The target is the UPF0102 protein DS2_07338 from Gammaproteobacteria.

Target sequence: MNKRQIGEQYEQAAENLLSKQGINCIARNFNCKMGEIDLICRDQNCFVFVEVRFRQQNSYGSAAATVSYAKQRKVQKAAMFFLKQQGLNIHHTEMRFDVVSFDFDVSQPNWIKSAF

Starting minibinder sequence: RPKRISFKELYKIFKKIAKALGLNPDDFEDYFSIFIDNDDDDDDDDDDDEIIALFAAIMIDYLMYKLSR

Backbone model:
Amino acid sequence: MNKRQIGEQYEQAAENLLSKQGINCIARNFNCKMGEIDLICRDQNCFVFVEVRFRQQNSYGSAAATVSYAKQRKVQKAAMFFLKQQGLNIHHTEMRFDVVSFDFDVSQPNWIKSAF
Amino acid sequence: RPKRISFKELYKIFKKIAKALGLNPDDFEDYFSIFIDNDDDDDDDDDDDEIIALFAAIMIDYLMYKLSR
Repeated sequence: MNKRQIGEQYEQAAENLLSKQGINCIARNFNCKMGEIDLICRDQNCFVFVEVRFRQQNSYGSAAATVSYAKQRKVQKAAMFFLKQQGLNIHHTEMRFDVVSFDFDVSQPNWIKSAF
Repeated sequence: RPKRISFKELYKIFKKIAKALGLNPDDFEDYFSIFIDNDDDDDDDDDDDEIIALFAAIMIDYLMYKLSR
């Protein structure tokens, strides 16, 4: 399975996890000059921007809860761009940034709400 | 494209506007830090116009929000 197919598998698993909690994902792999967002979802009136991460080997720390500062800023800018494309004023729009990480395979998710 | 406003210049303009309107100009710092602290942005022309336009739109939205209260 190539790297793209593996990434799609983890994104699908994350979407399924969120769907079980009533969070409807409306877009995947949103791309713009500012950055990239793996999943864009709705939890009622709240936009949930999700970073999907996975590790193929054992490593200490820096996993699910520690998206790099630079990556956080790129995701935040891309989210603002997305919301402006929707015609929304971000100061009137409820949003949060979640991380879903997987240890080893899709069966071991760790979902961090409002991770950054 | 010989002239381009920088993030710092645009931020200073919005702070002056906020002060003239009786708003706290420091309220913009959170949004400014998102745009200026991104080390992946160099001074390259490829990113500036679109990112600057987004920053300006967000600042205008903030002013509209505060003034409507």

All structures and binding outcomes here are computed, not measured.

The first candidate makes K3P and I58V in the starting binder, and predicted binding is about unchanged. Loop position 3 has no steady target contact either way. In helix 3, V58 keeps isoleucine's packing on target M80 and I90 but loses a backbone hydrogen bond to H91. Binder D37 gains a salt bridge to target R73 and binder D61 a hydrogen bond to the target's I90 backbone, while binder E50 leaves target K33. These shifts may cancel. The starting design remains the parent, the best so far and the basis for each comparison.

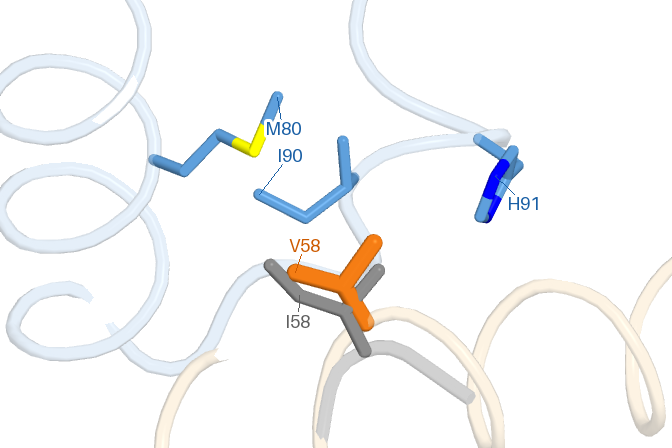
I58V beside target M80, I90 and H91, with the old side chain gray, the new one orange and target residues blue. In every panel, a dashed line is a polar contact in that particular model; the text goes by what most predictions agree on, which may be fewer bonds.

With Y31M and I58F, the modelled interaction gets weaker. Binder Y31, in helix 2, packs on target I90 and H91 and hydrogen-bonds to H91. Methionine lacks its ring and hydroxyl, and phenylalanine may crowd position 58, but the candidate has no reliable pose to check either idea against.

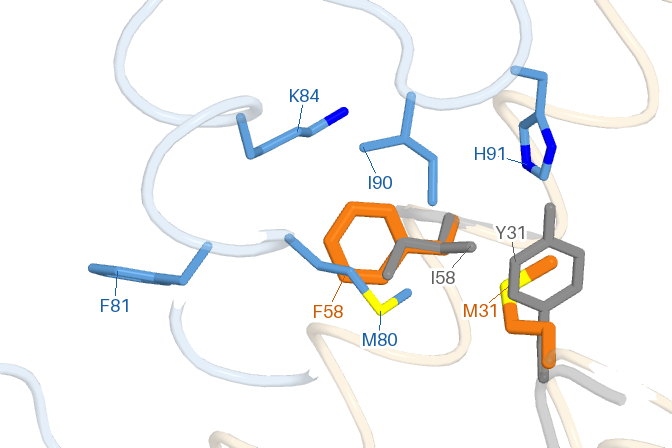
I58F and Y31M near target M80, F81, K84, I90 and H91.

Y31T with D61N gives a poorer predicted binder. The short T31 makes no steady contact. In helix 3, N61 still packs on target N89 and keeps the backbone hydrogen bond there, but the neutral amide loses aspartate's salt bridge to target K84. Either loss could matter, and new packing of binder A57 on K84 apparently does not compensate.

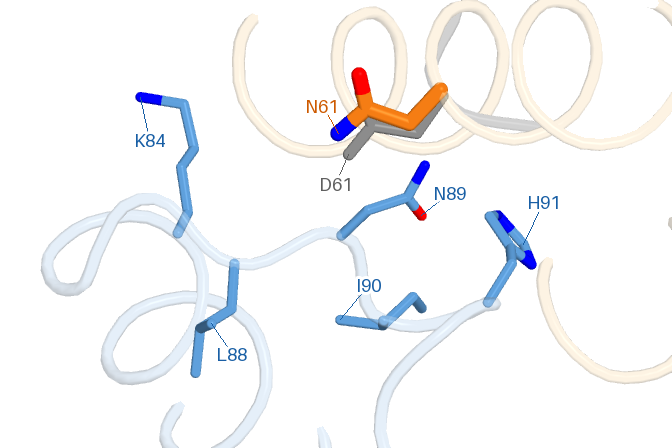
D61N with target K84, L88, N89, I90 and H91.

Pairing D40I with D61S weakens the modelled interaction and leaves the pose uncertain. Binder D40 is a loop residue without steady contacts, so suspicion falls on serine, which cannot form the salt bridge to target K84.

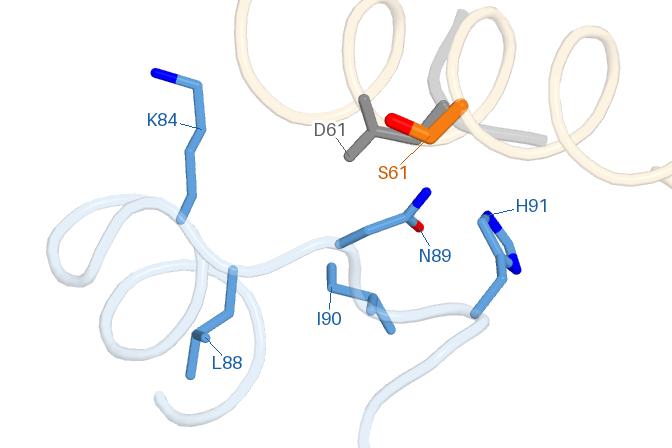
D61S with target K84, L88, N89, I90 and H91.

The candidate carrying Y31N and D61K is a far poorer predicted binder. It has no dependable pose, but asparagine removes the ring that lay against target I90 and H91, and lysine would bring a positive charge up to target K84, plausibly turning attraction into repulsion.

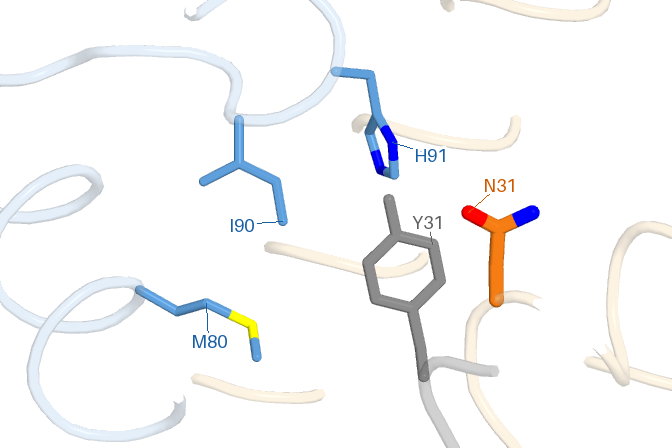
Y31N laid onto the parent's pose, near target M80, I90 and H91.

D37M, D41M and D61L together make the modelled interaction much weaker, with no settled pose. Neither loop aspartate has a steady contact in the parent, whereas leucine at 61 offers no charge to target K84. Removing three acids may also reduce attraction to this lysine- and arginine-rich site.

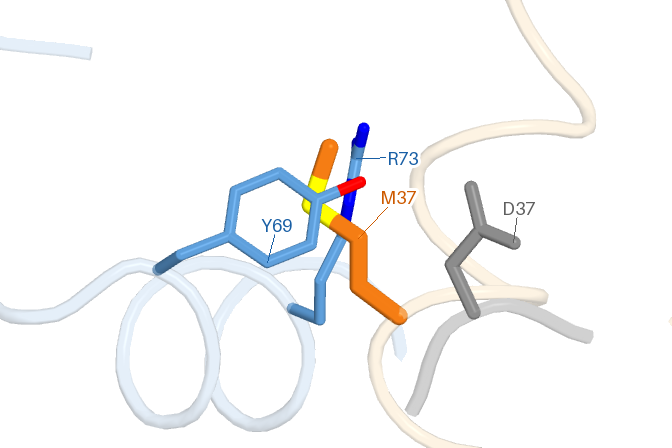
D37M laid onto the parent's pose, near target Y69 and R73.

I51M and L54F, both in helix 3, leave predicted binding about level. M51 packs on target M34 as isoleucine did, and F54 keeps leucine's partners, target M34, M80, F81 and K84. This largely hydrophobic patch seems to accept other nonpolar shapes, though binder I58 trades target M80 for K84 and binder Y31 loses target I90. Neither mutation is kept.

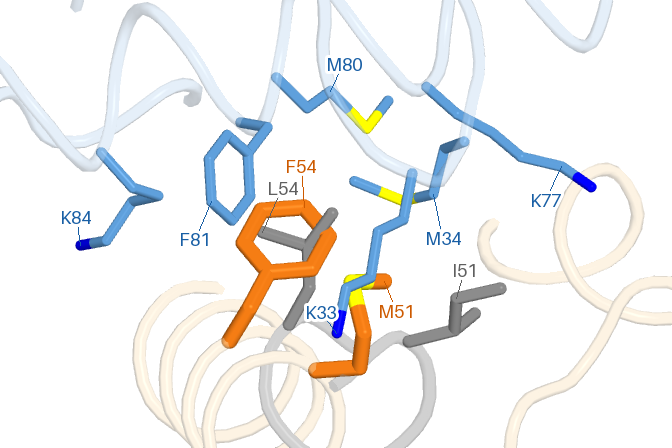
L54F and I51M among target K33, M34, K77, M80, F81 and K84.

Combining I34Q, E50D and D61H yields a much poorer predicted binder whose placement is unclear. In the parent, I34 in helix 2 packs on target R73, K77 and M80, and E50 on target K33. A polar glutamine, a shorter acid and the loss of the charge facing target K84 could each contribute.

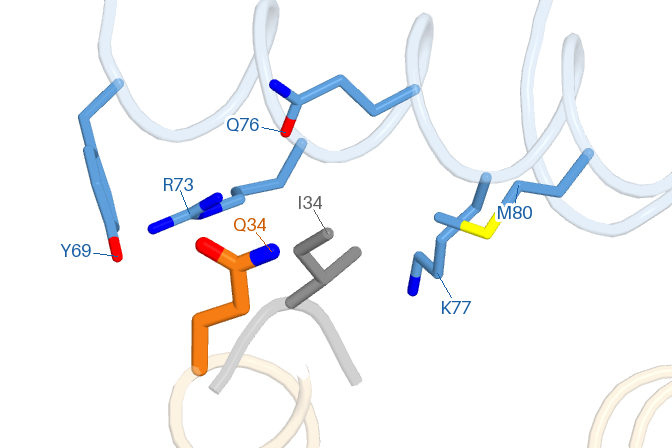
I34Q laid onto the parent's pose, near target Y69, R73, Q76, K77 and M80.

The modelled interaction is weaker with D61Q and Y65R. Glutamine cannot replace the salt bridge to target K84, and arginine removes the helix 3 ring that packs on target H91 and H92. Without a trustworthy pose, both explanations remain inferences.

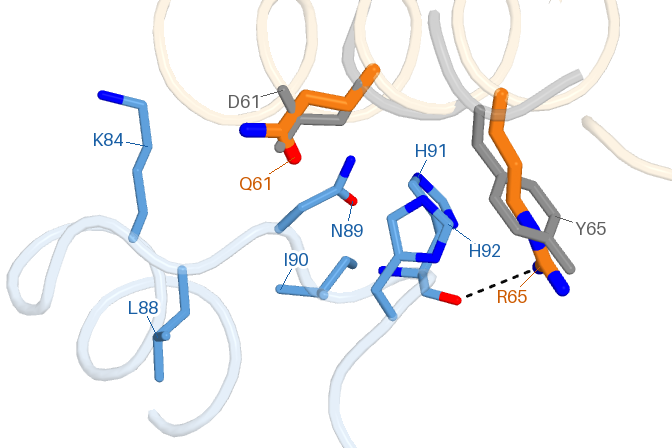
D61Q and Y65R with target K84, L88, N89, I90, H91 and H92.

Y31F, D37P and D40E make no real difference to predicted binding. F31 gives up the hydrogen bond to target H91 but packs on M80, I90 and H91, suggesting that the ring matters more than the hydroxyl. Binder P37 only grazes target R73, and E40 has no steady contact. The parent stays.

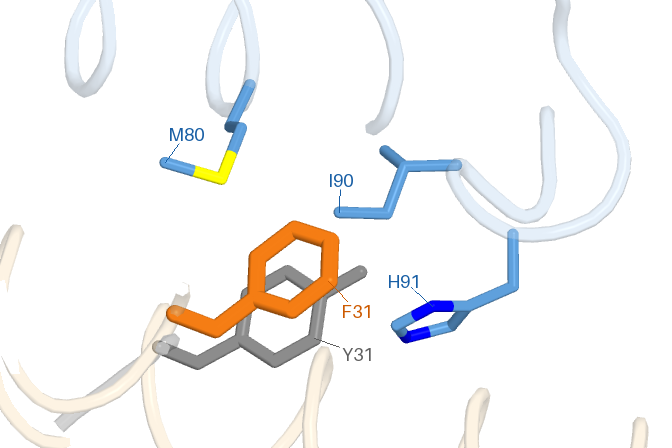
Y31F beside target M80, I90 and H91.

D37M plus I51F makes a poorer predicted binder, with no reliable pose. A rigid ring may fit against target M34 less well than isoleucine or methionine does, although the loop mutation could also be responsible.

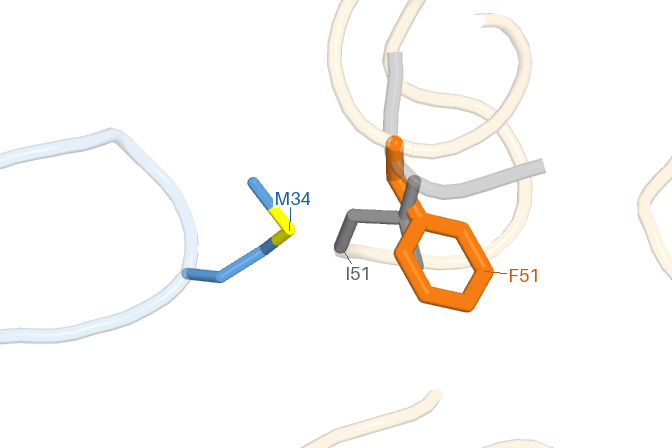
I51F beside target M34.

Under I34S, D37N and I58V, the modelled interaction weakens and the pose is doubtful. V58 was tolerated earlier, and D37 has no steady contact in the parent. The likeliest cause is serine, too small and polar to reproduce isoleucine's packing on target R73, K77 and M80.

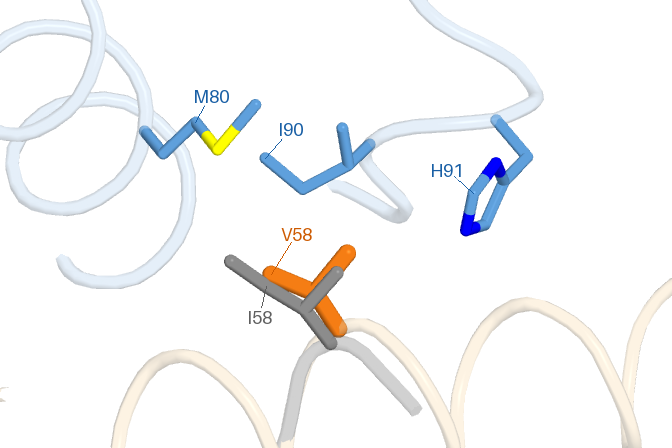
I58V near target M80, I90 and H91.

I58V with Y62W gives a better predicted binder and becomes the parent. In helix 3, W62 keeps tyrosine's packing and backbone hydrogen bond with target H91, while offering a broader ring. V58 packs on target M80 and I90, and binder D37, E50 and D61 shift much as in the first candidate. Since those shifts brought no gain there, tryptophan is the probable contributor, though it is not tested alone.

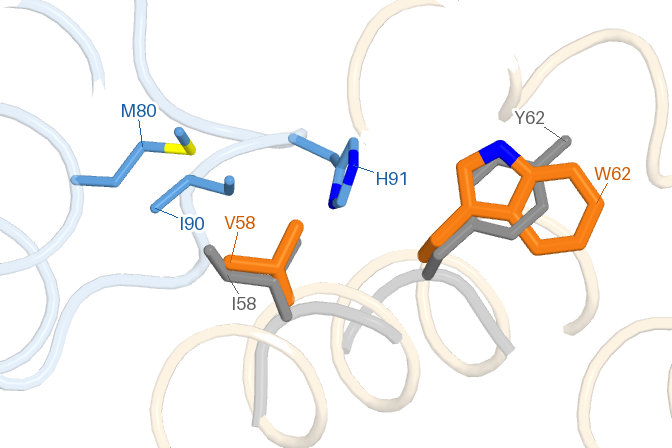
I58V and Y62W with target M80, I90 and H91.

Adding D43N, I51S and L54F weakens the modelled interaction. Binder N43 loses a faint contact with target K74, and S51 only brushes target K33 and M34, where isoleucine packed on M34. F54 retains its partners, so shortening position 51 is a reasonable suspect. The salt bridge from binder D37 to target R73 also disappears, as does packing of binder V58 on target M80.

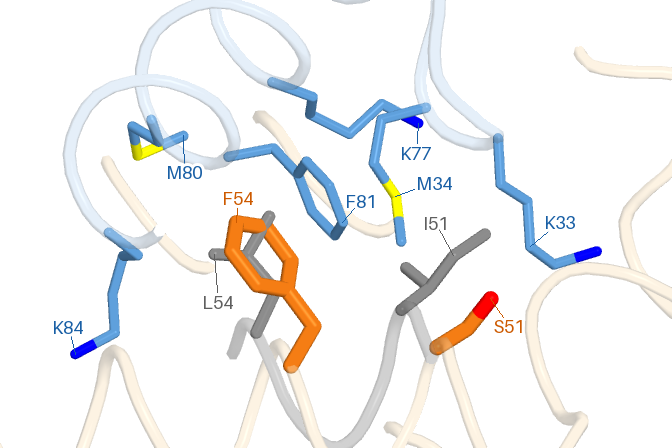
L54F and I51S among target K33, M34, K77, M80, F81 and K84.

With L23F, Y31F and S33R, the modelled interaction gets stronger, and all three carry forward. Y31 in the parent packs on target M80 and H91, and the less polar F31 adds I90. Binder F28 also reaches target H91, while binder L54 leaves target K84. Loop position 23 has no steady contact, and position 33 barely reaches target R73 either way. Better nonpolar packing may help, but Y31F appeared earlier without a gain, so the credit is uncertain.

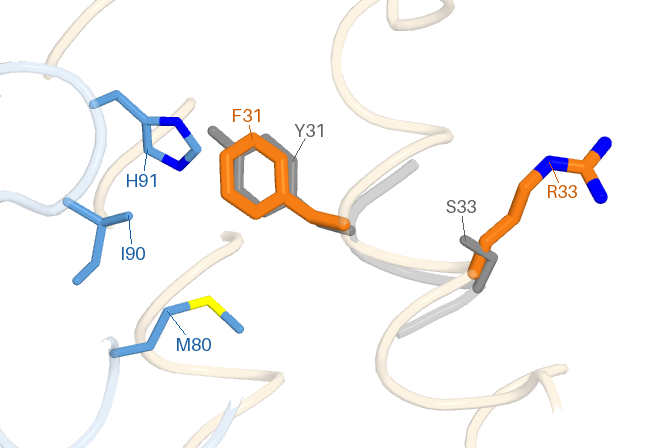
Y31F and S33R, with target M80, I90 and H91.

K19R, D30P and I51E produce a better predicted binder, which takes over as parent. Positions 19 and 30, in helices 1 and 2, make no steady target contacts. E51 preserves the packing on target M34 and adds packing and a salt bridge with target K77, while binder F31 loses target I90. Glutamate plausibly suits this spot because its carbon chain can lie on methionine while its charged tip reaches lysine.

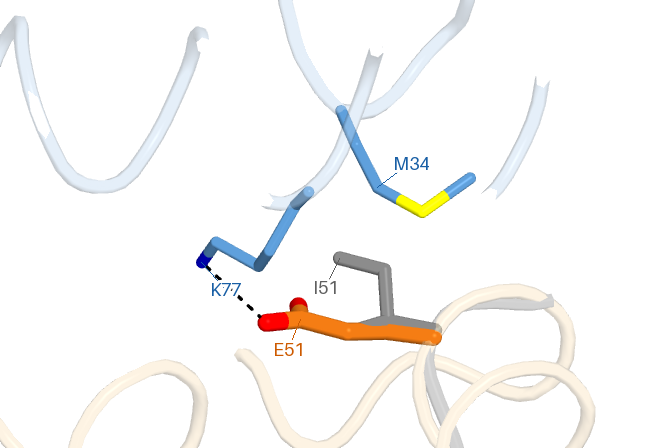
I51E with target M34 and K77.

Predicted binding holds about steady with F7L, F32Y and M59L. These conservative mutations, one in each helix, make no steady target contact before or after, and they are not kept.

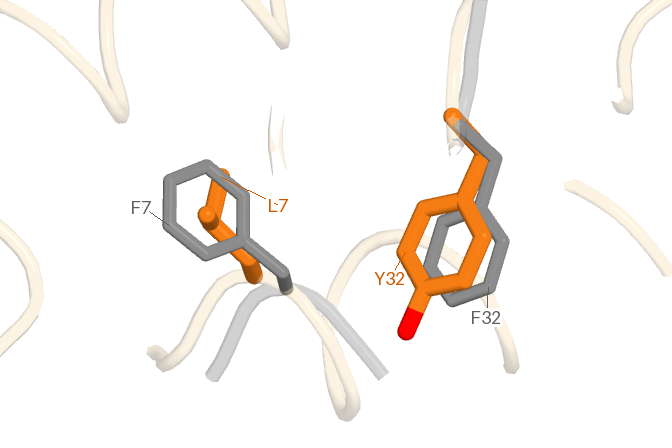
F7L and F32Y, with no target residue close enough to draw.

The modelled interaction grows stronger with L10A and D37P, and both join the parent. Position 10, in helix 1, has no steady target contact. P37 packs on target R73, which D37 only skims in the parent, while binder F28 leaves target H91. Proline may steady the loop against the arginine, but it gave no gain in an earlier combination, and an indirect effect of L10A is possible.

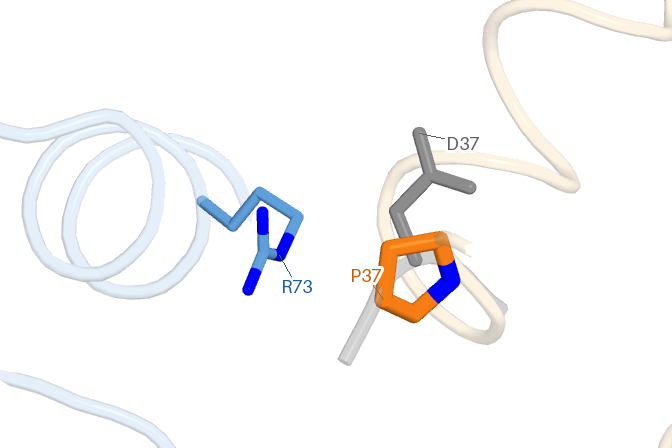
D37P beside target R73.

I36V and M64E give a comparable predicted binder. Loop position 36 has no steady contact, and position 64 in helix 3 just grazes target N89 with either side chain. Binder F28 returns to target H91 without evident benefit, and the parent stands.

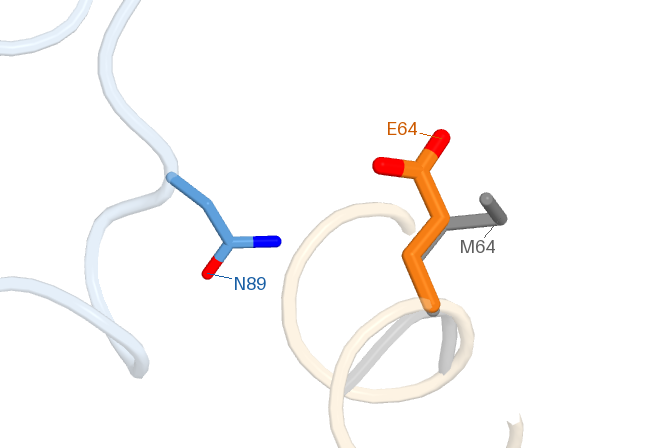
M64E beside target N89.

The best design carries L10A, K19R, L23F, D30P, Y31F, S33R, D37P, I51E, I58V and Y62W. It is a far better predicted binder than the start, and its interface is modelled with confidence.

Final sequence: RPKRISFKEAYKIFKKIARALGFNPDDFEPFFRIFIPNDDDDDDDDDDDEEIALFAAVMIDWLMYKLSR

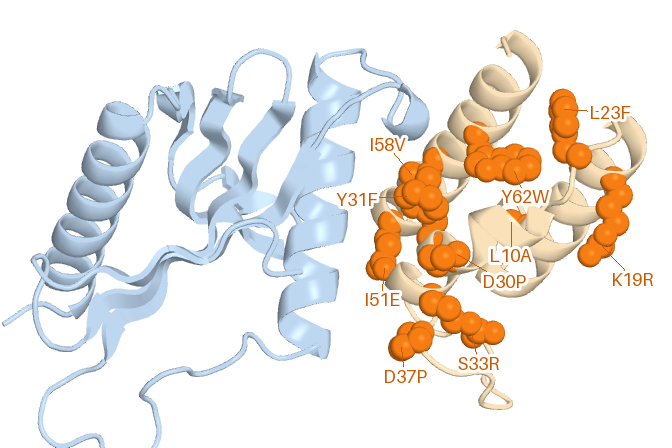
The final complex, with the target pale blue, the binder pale orange and side chains that differ from the start as orange spheres.

For this target, the predictions favor a nonpolar binder surface over M80, supplied by I34, F35, L54 and V58, with L54 also covering target M34 and F81. They favor aromatic rings against target H91, from binder F31, W62 and Y65, the last also meeting target H92. Acids suit the nearby target lysines: binder D61 pairs with K84 and hydrogen-bonds with N89 and I90, and binder E51 pairs with K77 while packing on M34. In the binder's loop, P37 rests on target R73 and D48 on target K33.

The predictions most consistently disfavor replacing D61, since every neutral or positive substitute appears in a poorer predicted binder. They also argue against nonaromatic residues at 31, polar ones at 34, and serine or phenylalanine at 51, and more tentatively against phenylalanine at 58 and arginine at 65. Every candidate combines mutations, so these preferences are inferred from patterns rather than established one residue at a time.